Substitutions in a minibinder against a Streptomyces GntR family regulator

The target was a GntR family transcriptional regulator from Streptomyces, possibly a single domain of it. Its site lay on helices bearing T14, Y15, R41, N52, T53, K56 and R59, and on loops bearing R8, A13 and N50.

Target sequence: MVEYRIDRRSGVATYLQIVQQTQQALRLGLLEPGDKLPTAREVVEATAINPNTVLKAYRELEREGLVEARRGLGTFVRRSLGSAPADSPLHGELLEWAARARTEGLDRDDVAALFTAVLEEKFPQASSGARQQPVPQNGTPTERDPA

The starting binder had 75 residues and met this polar surface mainly through its second helix.

Starting sequence: NSEEEEEQAELNALSVFIFKERFEKGELTIEEVKENIETTFERIKEVSSEEVREILIFLIEILKKRLKELEEKEQ

A model of the two together, with the target as the first chain:
């Protein structure tokens, strides 16, 4: 069962943290279609956040088609996002690397900085790229809805 | 539909108790209380039950009082 961890210092809204951690679990195959999410009560008791915030997070996941509420039964995973399963050899390599980094004295922030640099270098056009040019090719129209 | 509203009313009642206890222990931040107000306000617009709506409105009043207390204690 997924366990949510709320970081109140991050500046990220707590409902988004729940959404993001659920999406991560789906990408890593830790949640599979048919799996049940924790109840709102369980999340509230574990994280001390408002149940309406939990419900908002679950509704956002439902709008994305990732989960569905089943009346009286709970909220269930509808489909996976996964293409990087947690049992991949790459995951094991990361664990070994992280253990070495910790032994060499790197803290969490050092590790995060290194991974960010690697991501920028190897995936330069990822949606997280901060190097978007501010000047678009065709001016300013944001209503680009062809469909 | 009324089953979902009953469960939501029960969750809101639980929220009042847990939220008050954790707030008194200083476990909520100003930013989280503001988010709670926002998400509760969004739920008010969506619920069809007047009973649930009244519980949510009461929760917002509690959250606003605690927000004031936190802001006074900060400065």
């Amino acid at each position: 069962m997924v366990e949510y961890r709320i970081d109140r210092r991050s500046g990220v809204a707590t409902y988004l943290q729940i959404v993001q951690q659920t999406q991560q679990a789906l990408r890593l195959g830790l949640l599979e279609p048919g799996d049940k999410l924790p109840t709102a009560r369980e999340v509230v008791e574990a994280t001390a956040i408002n149940p309406n915030t939990v419900l908002k997070a679950y509704r956002e996941l439902e709008r994305e088609g990732l989960v569905e509420a089943r009346r009286g039964l709970g909220t269930f995973v509808r489909r996976s996002l996964g293409s990087a399963p947690a049992d991949s050899p790459l995951h094991g390599e990361l664990l070994e690397w992280a253990a070495r980094a910790r032994t060499e004295g790197l803290d969490r922030d050092d590790v995060a900085a290194l991974f960010t640099a690697v991501l920028e270098e190897k995936f330069p056009q990822a949606s997280s790229g901060a190097r978007q040019q501010p000047v678009p090719q065709n001016g300013t129209p944001t209503e680009r809805d062809p469909a | 539909n009324s089953e979902e509203e009953e469960e939501q009313a029960e969750l809101n009642a639980l929220s009042v108790f847990i939220f008050k206890e954790r707030f008194e222990k200083g476990e909520l931040t100003i930013e989280e209380v503001k988010e709670n107000i926002e998400t509760t306000f969004e739920r008010i617009k969506e619920v069809s039950s007047e009973e649930v709506r009244e519980i949510l409105i009461f929760l917002i009043e509690i959250l606003k009082k605690r927000l004031k207390e936190l802001e006074e204690k900060e400065q």

All structures and effects on binding were computed, not measured, and may be mistaken. Each step made substitutions in the baseline, the best binder up to that point.

Step 1. L56A shortened a third-helix leucine that had grazed target N52. Predicted binding was reduced, and the baseline stood. The variant could not be placed reliably on the target. So faint a contact hardly explained this, but the leucine may have supported the binder's own fold.

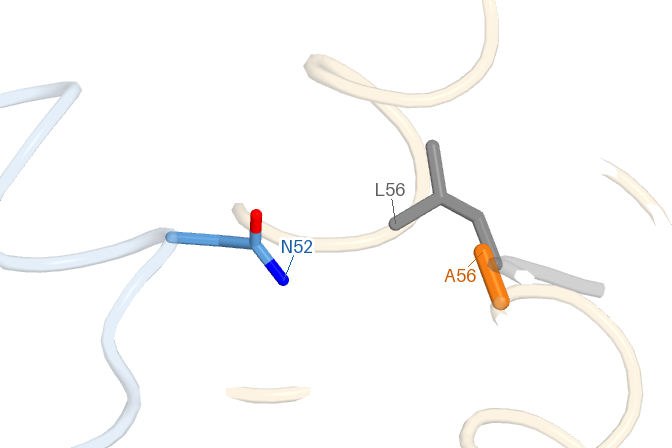
L56A beside target N52, with the old side chain gray, the new one orange and target residues blue. Dashes in these pictures mark polar contacts in a single prediction; the text follows the consensus of the predictions, so the two can differ.

Step 2. N12Q lengthened a first-helix amide that had no lasting contact with the target. Computed binding went up sharply, and the variant became the baseline. Q12 showed no lasting contact either, so the contacts left this gain unexplained.

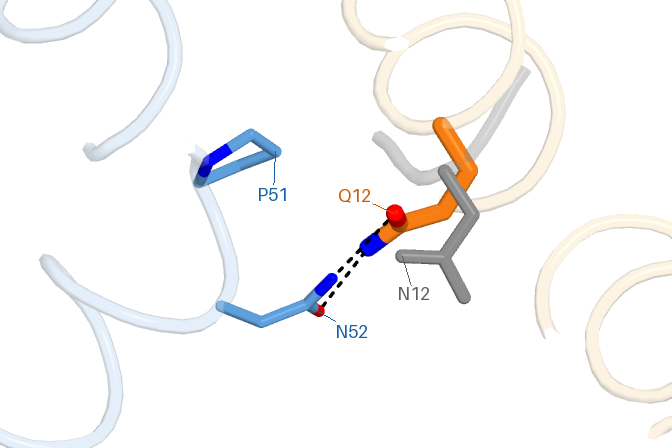
N12Q with target P51 and N52.

Step 3. T39H, T40S and L56H were made together. In the second helix, T39 had rested against target N52 and T53 and hydrogen-bonded to T53, while T40 had bonded to target N50 and N52. L56 had brushed N52. The variant was expected to be a much weaker binder and was dropped. No dependable arrangement emerged. Histidine may have crowded the interface or the binder's core, but no single substitution could be blamed.

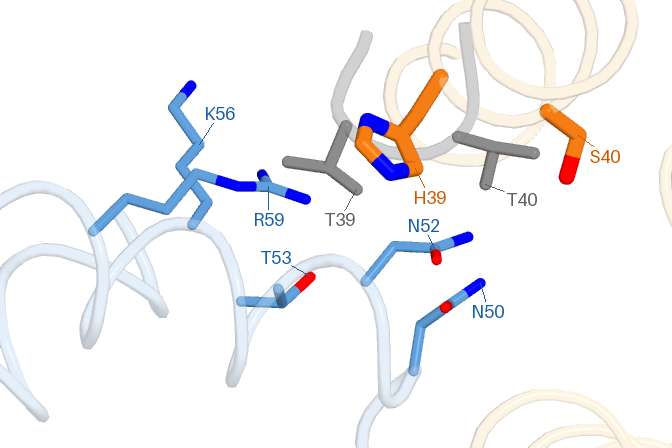
T39H and T40S with target N50, N52, T53, K56 and R59.

Step 4. Q8L and F58Y changed residues without stable target contacts, while N36D and T39V changed residues lying against target N50 and against N52 and T53, respectively. Predicted binding was essentially unchanged, and the baseline was kept. D36 only skimmed N50 and T53, and binder T40 lost its bond to N52. Valine, shaped like threonine but lacking the hydroxyl, still met N52 and T53, suggesting that shape could partly stand in for the hydrogen bond.

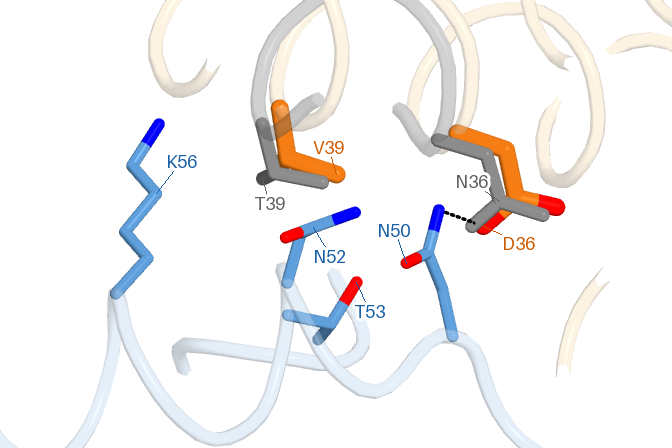
T39V and N36D with target N50, N52, T53 and K56.

Step 5. T39N alone replaced the threonine bonded to target T53. It was predicted to weaken binding greatly and was discarded. The complex could not be modelled with confidence. In this background, the interface may have depended on threonine's compact, branched shape.

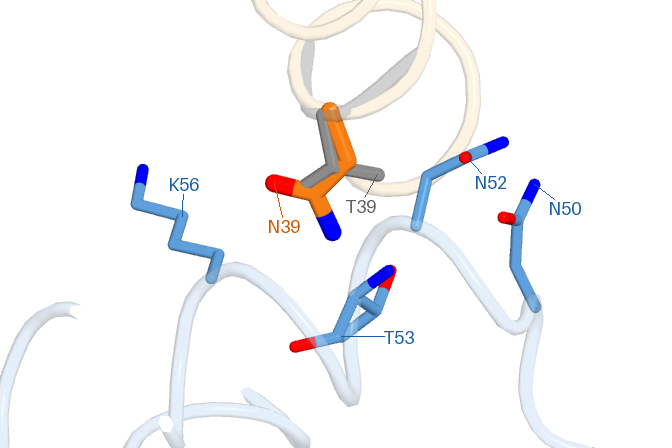
T39N laid onto the earlier design's pose, with target N50, N52, T53 and K56.

Step 6. E38P replaced a second-helix glutamate that had lightly touched target K56. Computed binding fell steeply, leaving the baseline in place. P38 made no lasting contact. Binder F19 and N36 gained interactions with target N50, but T39 lost its bond to T53. Proline cannot donate a backbone hydrogen bond and probably distorted the helix.

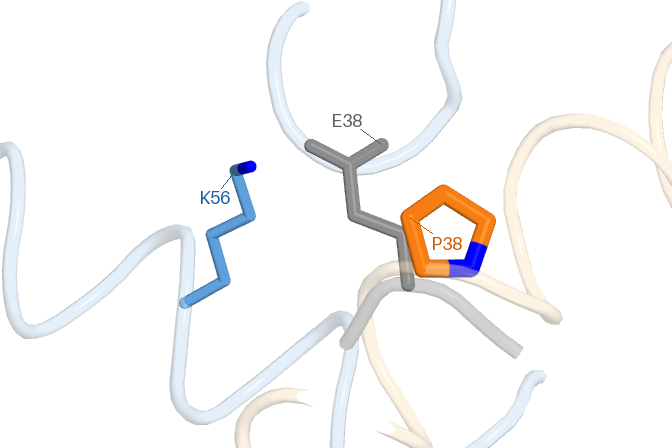
E38P with target K56.

Step 7. E4D and I18K altered first-helix residues with no settled target contact. They came with E35K, at a glutamate that had lain against target A13 and T14 and hydrogen-bonded to T14 and the backbone of T14 and Y15. Predicted binding was greatly reduced, and the set was rejected. The variant's placement was uncertain. Lysine cannot accept hydrogen bonds from backbone amides as a carboxylate does, making E35K a plausible but unproven cause.

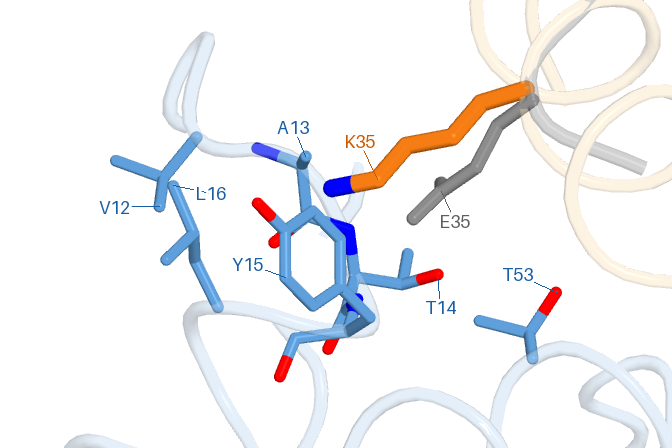
E35K laid onto the earlier design's pose, with target V12, A13, T14, Y15, L16 and T53.

Step 8. E4Q, L11E and N36Q followed, and of the old residues only N36 had consistently touched the target, at N50. A much weaker binder was expected, so none was retained. No reliable complex was obtained. Glutamine may have been too long beside N50, or the new charge at binder position 11 may have been poorly accommodated.

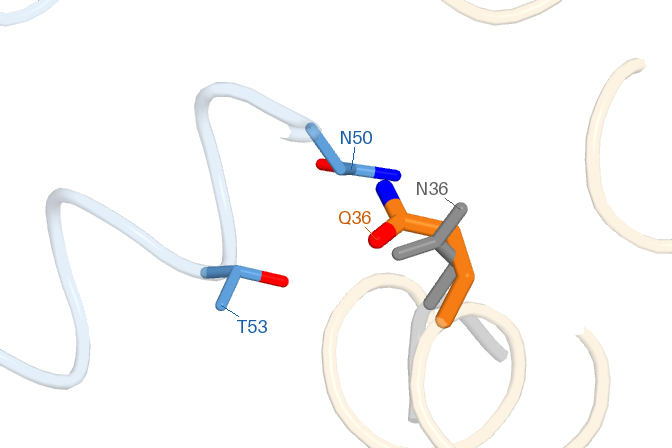
N36Q laid onto the earlier design's pose, with target N50 and T53.

Step 9. N36D, R43S and K45A all fell in the second helix. N36 had rested on target N50 and R43 on target N52, whereas K45 had no regular partner. Predicted binding was improved, and all three entered the baseline. D36 stayed against N50, and S43 added a hydrogen bond to N52. Binder R22 reached target A48, though E46 lost its salt bridge to target R59. The new bond and a more negative charge near this basic surface may both have helped.

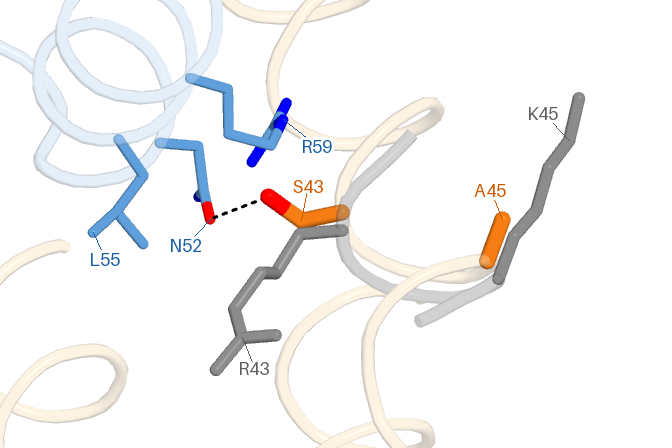
R43S and K45A with target N52, L55 and R59.

Step 10. E10Y replaced a first-helix glutamate that had grazed target R41. Computed binding hardly moved, and the baseline stayed. Y10 settled against R41, with which binder E7 also formed a salt bridge. These additions evidently brought no net predicted benefit.

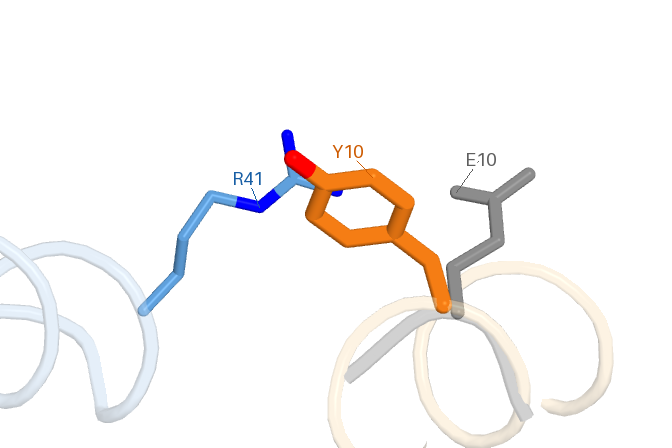
E10Y with target R41.

Step 11. D36N, T39I and L59Y were combined. D36 had contacted target N50, T39 had met target N52, T53 and K56, and third-helix L59 had brushed N50 and N52. The set was predicted to weaken binding and was not kept. N36 bonded to N50, Y59 only skimmed it, and E46 regained its salt bridge to target R59. I39 also reached N50 but could not bond to T53. Binder R22 lost target A48, and E35 lost target A13 and its bond to the Y15 backbone, perhaps because the bulkier side chains shifted the binder.

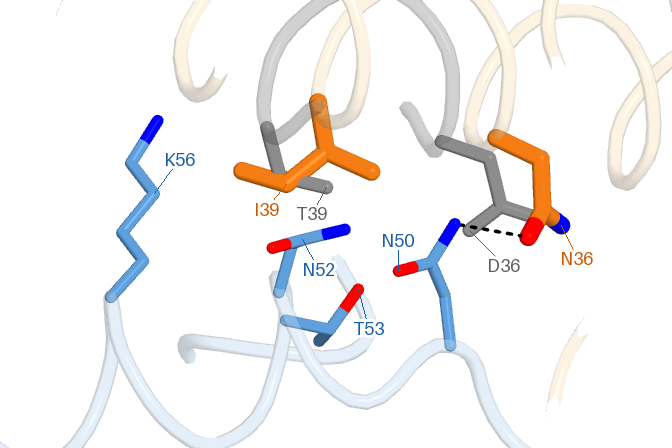
T39I and D36N with target N50, N52, T53 and K56.

Step 12. E10H, E46P, L59I and L63V came next. E10 had lightly touched target R41, E46 had lain against target R59, L59 had grazed target N50 and N52, and L63 had no lasting contact. Computed binding went down markedly, and the baseline held. The binding arrangement was unresolved. Another proline in the second helix was the likeliest cause, although it was not tested alone.

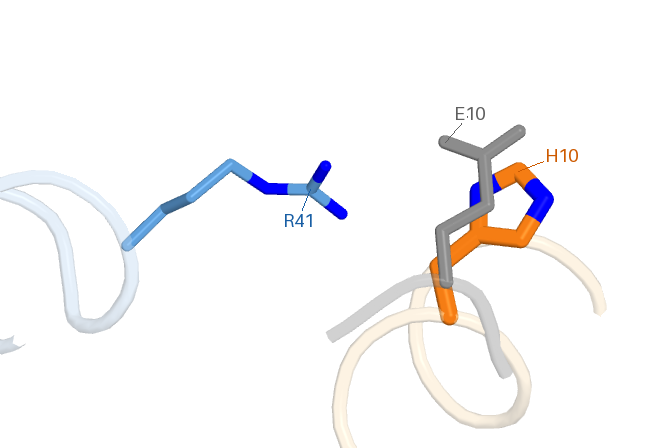
E10H with target R41.

Step 13. S15G, K20E, E46L and L59Y spanned all three helices. S15 had rested on target P51 and E46 on target R59, L59 had skimmed target N50 and N52, and K20 had no fixed partner. The variant was expected to be a stronger binder and became the baseline. Y59 bonded to N50 and lay against P51, which G15 now only brushed, while L46 kept the contact with R59. Binder L11, L14 and T40 gained packing against target A40, R41 and N52, respectively, though R22 lost its packing against A48. Glycine may have made room for the tyrosine, which had not engaged this way in step 11, but the credit belonged to the set.

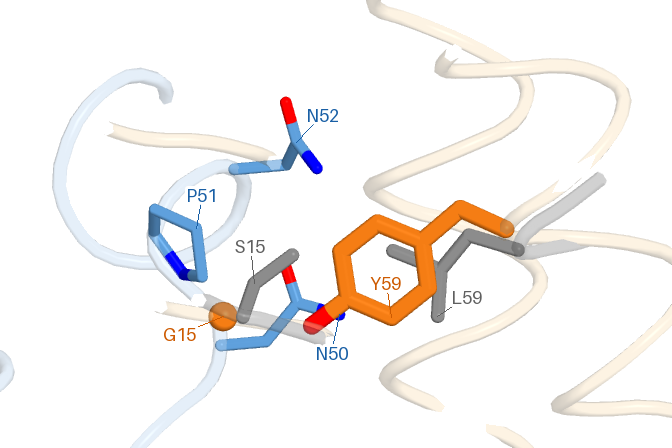
L59Y and S15G with target N50, P51 and N52.

Step 14. T39N was tried again, at a threonine now lying against target N52, T53 and K56 and bonded to T53. Predicted binding was effectively unchanged, and threonine stayed. N39 bonded to both T53 and K56, while binder E32 lost its packing against target R8. The contrast with step 5 suggested that the intervening substitutions had made the interface more tolerant.

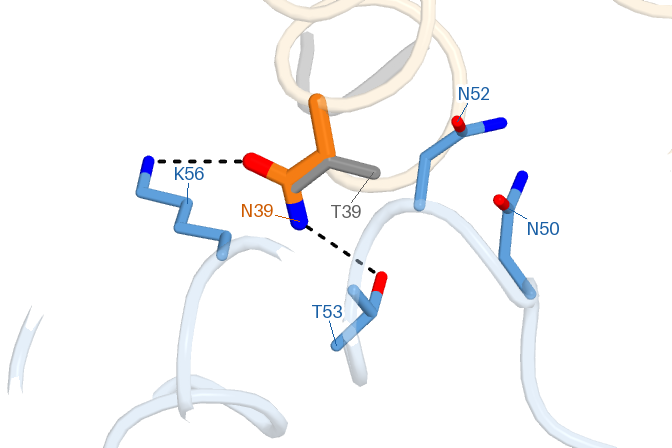
T39N with target N50, N52, T53 and K56.

Step 15. T39N, at the same threonine, was joined by first-helix E24K and loop L28V, where neither old residue had consistently met the target. Computed binding remained level, as did the baseline. N39 again bonded to T53 and K56, and the other two stayed clear. Binder E32 lost its packing on target R8, and R22 its bond to the target A48 backbone, possibly offsetting the added bond.

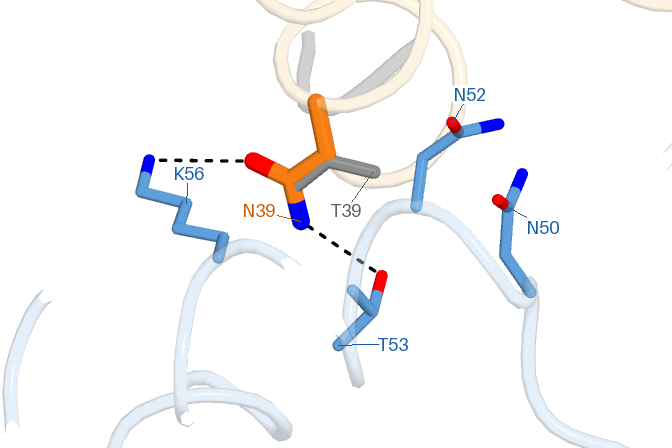
T39N with target N50, N52, T53 and K56.

Step 16. Q8F put an aromatic ring in place of a first-helix glutamine with no stable target contact. The variant was expected to bind about as well as the baseline and was not adopted. F8 merely grazed target N52 and L55, and binder S43 lost its packing against N52. The ring probably buried too little surface to matter.

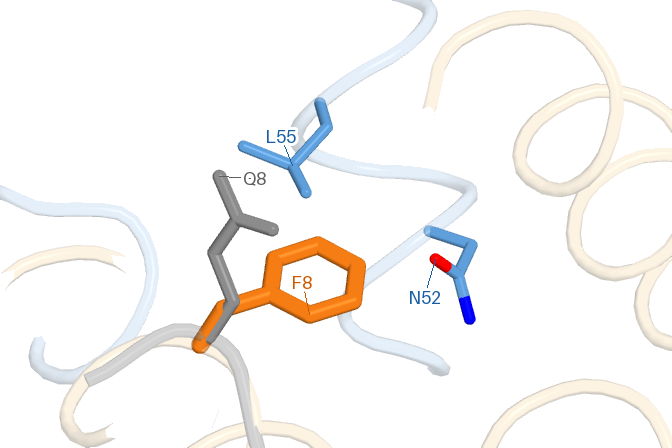
Q8F with target N52 and L55.

The best design was that of step 13, carrying N12Q, S15G, K20E, N36D, R43S, K45A, E46L and L59Y. Its interface was modelled with confidence, and it was expected to be a far stronger binder than the start.

Final sequence: NSEEEEEQAELQALGVFIFEERFEKGELTIEEVKEDIETTFESIALVSSEEVREILIFYIEILKKRLKELEEKEQ

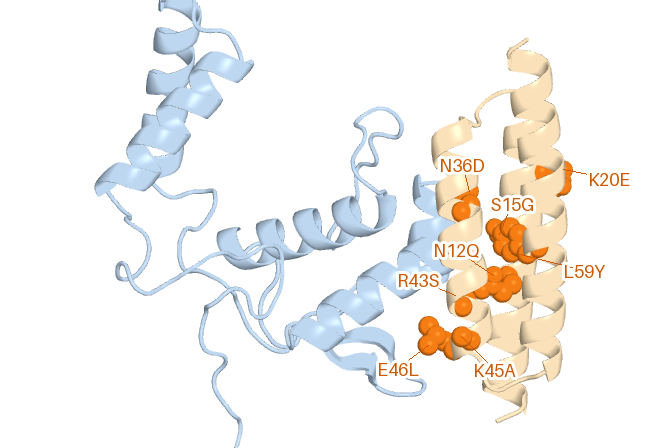
The final complex, with the target pale blue, the binder pale orange and side chains differing from the start as orange spheres.

The predictions favored hydrogen-bonding side chains around target N50, N52 and T53. Binder T39, T40, S43 and Y59 supplied these, as did Q12, which bonded to N52 in the final model, with D36 resting against N50. Binder E35 held the target backbone at T14 and Y15, and E4, E32 and E42 paired with target R71, R8 and K56, respectively. Nonpolar L11, L14 and I18 covered target A40, R41, V44, A48 and P51, while L46 lay against target R59. The predictions disfavored proline in the second helix, alanine at binder position 56 and, less certainly, lysine at 35 or bulky residues at 39. Threonine at 39 was the dependable choice, since asparagine matched it only in the later background. Aromatic rings at binder positions 8 and 10 offered no predicted gain.